# A nanobody against an arginine-rich site on Excinuclease ABC subunit A

How does a binder grip a helical surface where arginines sit among hydrophobic side chains? Arginine offers both a positive tip and a greasy stalk, so a partner has to balance charge against shape. Here the target is Excinuclease ABC subunit A, possibly a single domain of it, and the binder is a nanobody. All structures and binding effects are computed by a model, not measured.

Target sequence: MIASYKDEDTERFAMGVRVRRFVPFERVALRKIRQLQVCASLDDLRVPPGNRLEALKGDRAGQYSISVNERYRVCFEWRQEMAWNVEIVDYHK

Starting nanobody: QVQLVESGGGLVQAGDSLRLSCAASGRTIDDAIVAWFRQAPGKEREFVAAIDVLIGITYYADSVRGRFTISKDNAKNTVNLRMNSLKSEDTAIYYCAATWVLNLPLVRRPSGYNYWGQGTQVTVSS

The predicted pose of the binder on its target:
Amino acid sequence: MIASYKDEDTERFAMGVRVRRFVPFERVALRKIRQLQVCASLDDLRVPPGNRLEALKGDRAGQYSISVNERYRVCFEWRQEMAWNVEIVDYHK
Amino acid sequence: QVQLVESGGGLVQAGDSLRLSCAASGRTIDDAIVAWFRQAPGKEREFVAAIDVLIGITYYADSVRGRFTISKDNAKNTVNLRMNSLKSEDTAIYYCAATWVLNLPLVRRPSGYNYWGQGTQVTVSS
Repeated sequence: MIASYKDEDTERFAMGVRVRRFVPFERVALRKIRQLQVCASLDDLRVPPGNRLEALKGDRAGQYSISVNERYRVCFEWRQEMAWNVEIVDYHK
Repeated sequence: QVQLVESGGGLVQAGDSLRLSCAASGRTIDDAIVAWFRQAPGKEREFVAAIDVLIGITYYADSVRGRFTISKDNAKNTVNLRMNSLKSEDTAIYYCAATWVLNLPLVRRPSGYNYWGQGTQVTVSS
């Protein structure tokens, strides 16, 4: 379940608004958001394996991510069996 | 303009099978949640089944689990409800409903859906 969003673009996207910068991958991104909305535990997100659930390090320590594509990820904090500060992030570096 | 049109209702005998279809126009349902509700005379509208088309998760009322199957038609902008082992208690007007924004606590509630069809009558005689 999603408790909060980090940015307005991700929030508007989850609410069904088309976000221009997400258009090239919007179907996959929406699928990942829906998976976060329905999951009961963090371990639910290990399936499908293409999610590549990862605990982040460094500047994002305390966050997890699931993959959208080679460049974009959905990042979030996990507590109280919910996803907090959910953000679709350009993770290319 | 999103429109939903139900079809496939009719008069059948107890034990028969029937397939309802919900055809959507104006928007693809590939990323929608689509549900069936039903209303018998003198009763409140009740949840039957729903599908999150994007992720393939299905929901069923306990009264229909194992007898009814909700699915997306791969070739059409359509969701089907296959109803097996029909009972007289299944007699109702069946409504298709849709939303493009999931509110998980409301997936089994009419208030979770923004678009509605006109309904199709299913009558099961004993």

Numbering runs sequentially along each chain, without an antibody scheme. The site centers on the target's helical residues R27, L30, R31, R34, Q37 and V38, which face the nanobody's loops CDR1, CDR2 and CDR3. Each candidate is built on the running best, initially the starting design.

## The loops around R34

The first candidate is D52S, in CDR2, where the aspartate lies against the target's R34 and forms a salt bridge with it. The modeled complex suggests that D52S greatly loosens binding relative to the running best, and it is dropped. The model cannot place this binder reliably, probably because a neutral serine cannot replace the charge pairing.

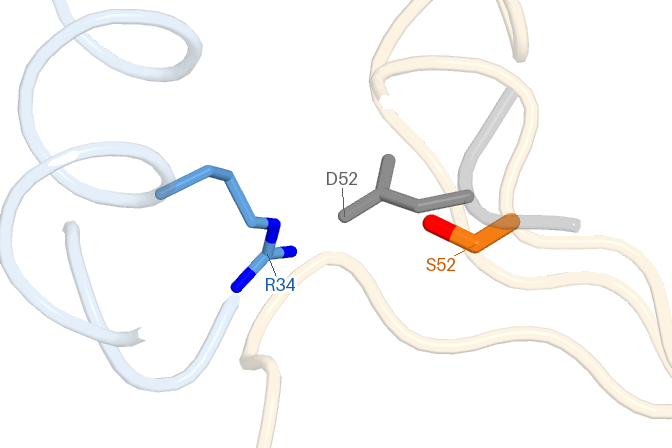
D52S beside the target's R34, with the old side chain gray, the new one orange and target residues blue. These views use one predicted model apiece and draw its polar contacts as dashes; the text counts only contacts that most of the models share.

Next comes D30N+I33L+L102N. In CDR1, D30 grazes the target's R27 and I33 grazes R34, while CDR3's L102 rests against Q37. Swapped into the running best, these edits severely impair predicted binding and are discarded. No dependable arrangement emerges. Lost charge or lost hydrophobic surface could be responsible, but the effects cannot be separated.

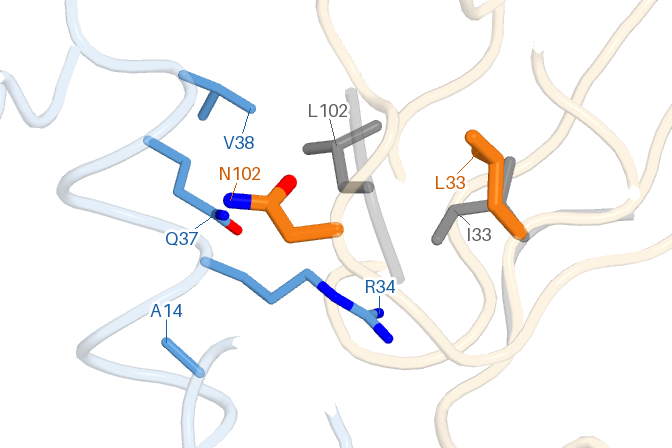
L102N and I33L, laid onto the earlier design's pose, with the target's A14, R34, Q37 and V38.

I33T+L54V+L104Q alters every loop. Besides I33's light touch on R34, it involves L54, which spans the target's R27, L30, R31 and R34, and L104, which meets V38. With these edits installed, the binder is expected to be far inferior, so they are set aside. Its placement is uncertain, perhaps because the edits together shrink or polarize nonpolar side chains.

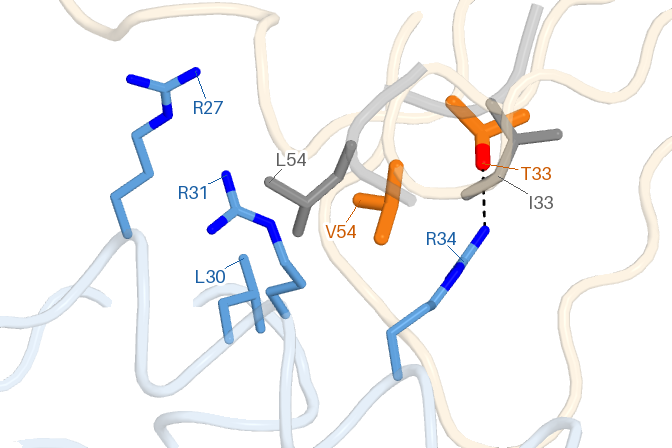
L54V and I33T with the target's R27, L30, R31 and R34.

In I55L+L102F+L106A, CDR2's I55 starts against the target's R34 and V38, L102 meets Q37, and L106 has no lasting contact. The model suggests that this combination loosens binding, and it is not kept. F102 reaches R34, Q37 and V38, and D30 gains a salt bridge to R27. However, L55 and L104 both lose V38, and the binder's W100 loses its backbone hydrogen bond to R34. The bulkier ring may displace its neighbors, though it is not tested alone.

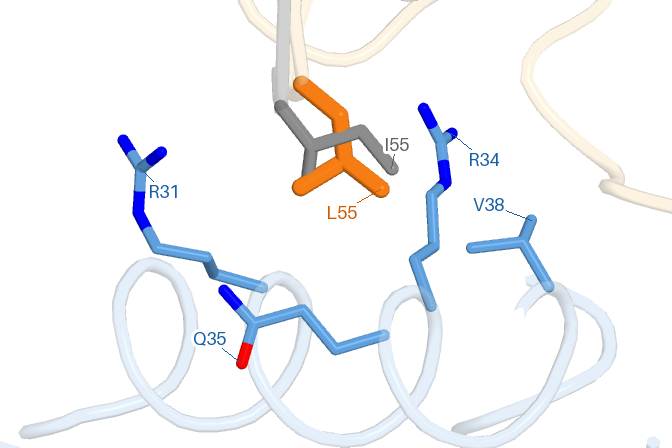
I55L with the target's R31, R34, Q35 and V38.

D31S+A32G+L54K changes D31, which touches the target's L30 and makes a backbone hydrogen bond to R34. It also changes A32, which brushes R34, and the broadly engaged L54. Predicted binding is severely impaired, so the running best stays. The model finds no convincing pose. Removing an acid and putting lysine among arginines plausibly makes the charge balance unfavorable.

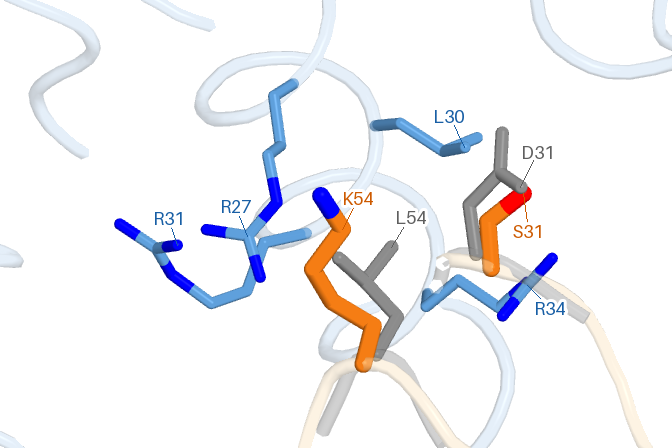
L54K and D31S, laid onto the earlier design's pose, with the target's R27, L30, R31 and R34.

L102V shortens the leucine that lies against the target's Q37. With valine installed, the binder is predicted to be far inferior, and leucine stays. The complex no longer has a trustworthy geometry, which suggests that hydrophobicity is insufficient here without the right reach and shape.

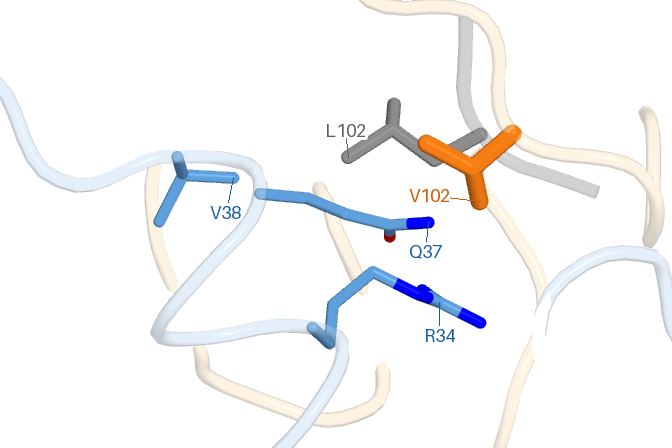
L102V with the target's R34, Q37 and V38.

## CDR1 and the stretch from R27 to R34

A32F puts a ring where alanine only skims the target's R34. The modeled complex suggests looser binding, and the edit is dropped. F32 still only skims R34, while D30 gains a salt bridge to R27 and W100 meets the target's G16. These added contacts do not explain the decline.

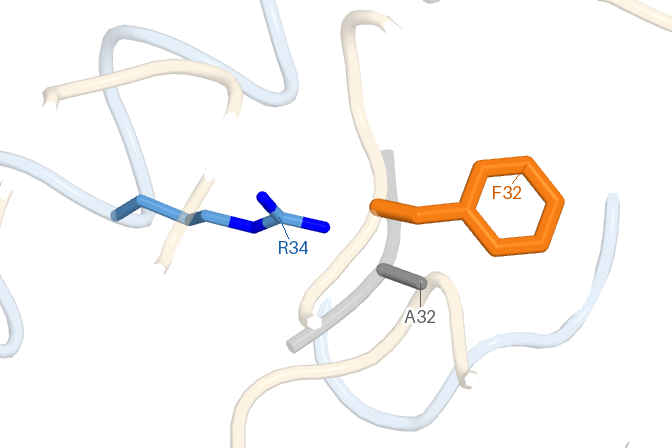
A32F beside the target's R34.

D31E lengthens the acid that touches the target's L30 and hydrogen-bonds through backbone to R34. Swapped in, it boosts predicted binding, and this candidate becomes the running best. E31 keeps both interactions and adds a salt bridge to R27, as does neighboring D30. The extra methylene probably brings the charge within reach of the arginine while preserving contact with L30.

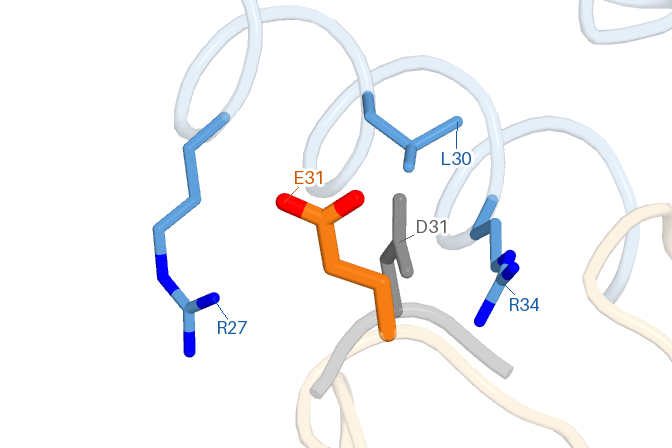
D31E with the target's R27, L30 and R34.

A32W, on this new background, again replaces the alanine at the edge of the target's R34. The binder is expected to be far inferior, and alanine is retained. W32 hardly engages R34, while E31 loses L30 and L104 loses V38. Together with A32F, this suggests that a large ring here disturbs the fit without adding useful surface of its own.

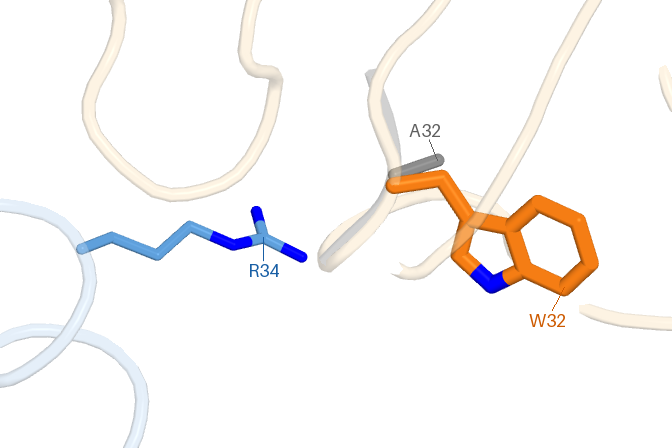
A32W beside the target's R34.

E31N+T99R+W100R replaces E31, with its links to the target's R27, L30 and R34, and two CDR3 residues. T99 has no persistent contact, and W100 makes a backbone hydrogen bond to R34. The model suggests much looser binding, so none is kept. It cannot settle on a pose, possibly because losing an acid and adding arginines repels this positive site.

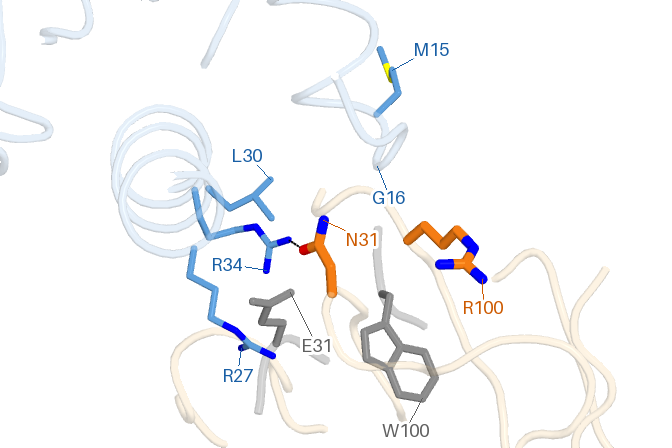
E31N and W100R with the target's M15, G16, R27, L30 and R34.

## Across the helix, from R27 to V38

D30E+Y59F+L104I acts at both ends of the site. D30 lies against the target's R27 and pairs with its charge, CDR2's Y59 brushes V38, and L104 rests on V38. Together the edits leave predicted binding essentially unaltered, and the running best stands. I104 reaches the target's M1, Q37 and V38, and L102 adds R34. Meanwhile, E30 keeps the salt bridge but no longer nestles against R27, and both F59 and the binder's I57 lose V38. Gains and losses may cancel.

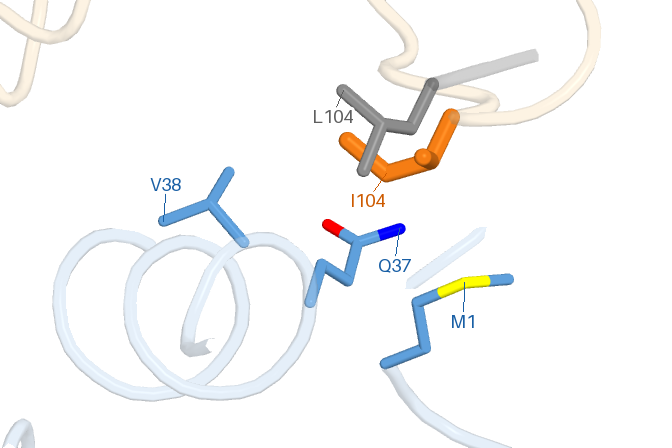
L104I with the target's M1, Q37 and V38.

D52E extends the aspartate that is salt-bridged to the target's R34. With glutamate installed, the binder is predicted to be far inferior, and the edit is discarded. No reliable pose is found even though the charge is preserved, so the carboxylate's exact position probably matters too.

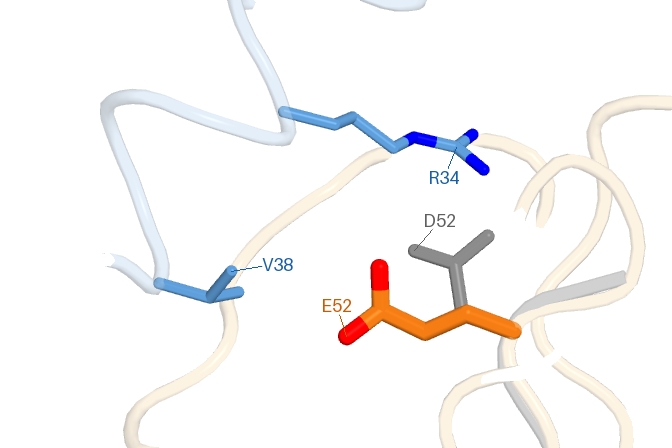
D52E, laid onto the earlier design's pose, with the target's R34 and V38.

D52T gives that same partner of R34 a branched, neutral side chain. The model suggests greatly loosened binding, so aspartate stays. Placement is again uncertain. The serine, glutamate and threonine results together imply a need for both negative charge and short length.

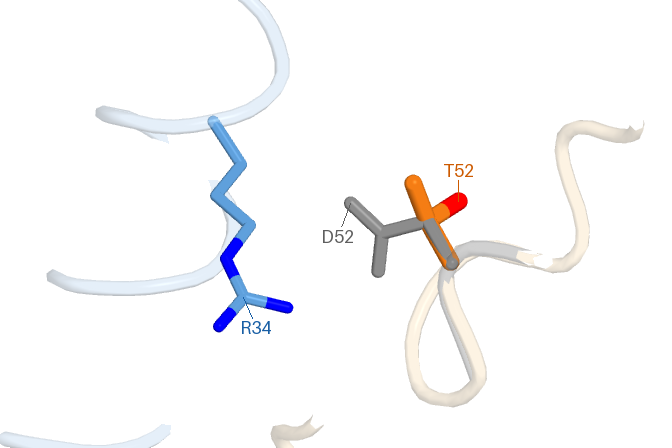
D52T, laid onto the earlier design's pose, beside the target's R34.

L102A trims the leucine against the target's Q37 to a methyl group. This severely impairs predicted binding and is not carried forward. As with valine, the model cannot position the binder with confidence, consistent with leucine filling space that shorter side chains leave open.

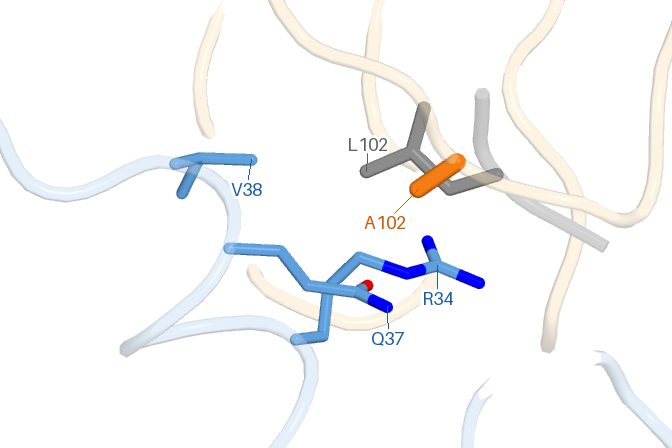
L102A with the target's R34, Q37 and V38.

D30Q+E31W+A32E rewrites CDR1, where D30 and E31 pair with the target's R27, E31 also meets L30 and R34, and A32 skims R34. The binder is expected to be far inferior, and the edits are dropped. No credible pose results. The new acid at 32 apparently cannot make up for those removed, though tryptophan's bulk may also contribute.

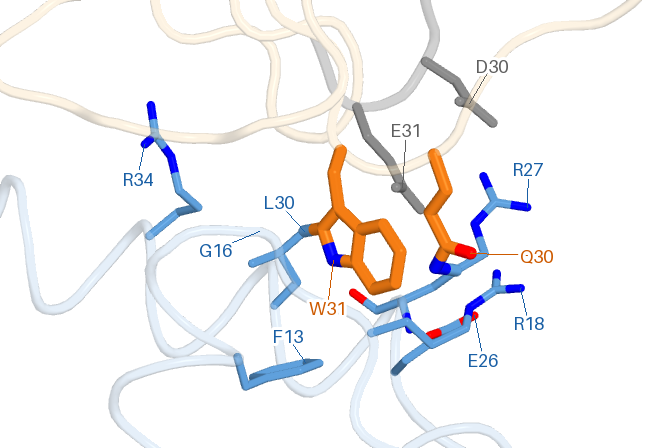
E31W and D30Q with target residues including R27, L30 and R34.

I57V+Y59F+L104I changes residues around the target's V38, which I57 and L104 contact and Y59 only brushes. The modeled complex suggests tighter binding, and all these edits enter the running best. V57 holds V38, F59 still brushes it, and I104 spans M1, Q37 and V38. I55 also gains the target's Q35, and L102 gains R34. Closer nonpolar packing is a likely reason. Since Y59F+L104I gave no net gain alongside D30E, keeping D30, adding V57 or both may make the difference.

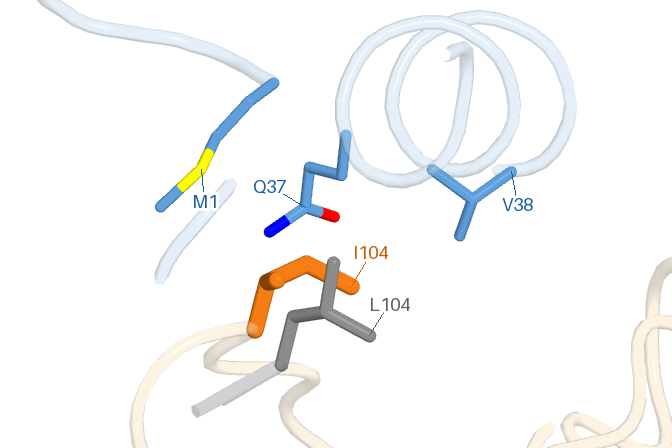
L104I with the target's M1, Q37 and V38.

## The whole interface

The best design overall carries D31E+I57V+Y59F+L104I. It is predicted to bind far better than the start, with moderate confidence in the modeled interface.

Final nanobody: QVQLVESGGGLVQAGDSLRLSCAASGRTIDEAIVAWFRQAPGKEREFVAAIDVLIGVTFYADSVRGRFTISKDNAKNTVNLRMNSLKSEDTAIYYCAATWVLNIPLVRRPSGYNYWGQGTQVTVSS

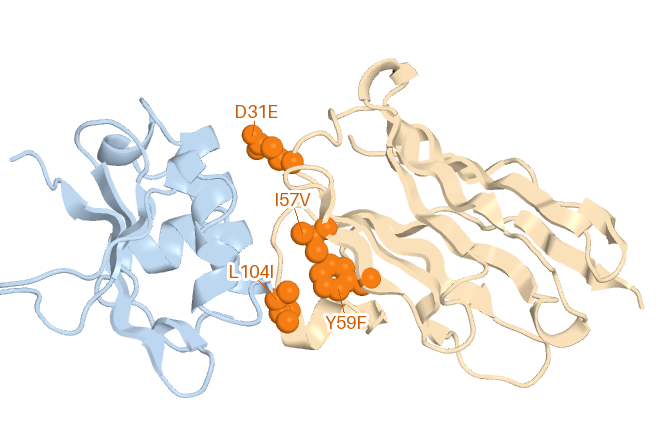
The final complex, with the target pale blue, the binder pale orange and side chains that differ from the start shown as orange spheres.

The predictions favor precisely placed acids facing the target's arginines: aspartate at binder position 52 for R34, and glutamate at 31, alongside D30, for R27. Backbone hydrogen bonds from E31 and W100 also hold R34.

Around these, the predictions favor aliphatic side chains. The binder's L54 and I55 cover the helix from L30 to V38, V101 meets the target's M15, and leucine is preferred at 102, against R34 and Q37. V57 and I104 meet V38, and I104 and P105 reach M1, although the edits at 57 and 104 are supported only in combination.

The predictions argue against replacing D52, shortening L102 or putting large rings at 32. Less certainly, because the evidence comes from combined edits, they also disfavor removing CDR1's acids or adding positive charge near this arginine-rich helix.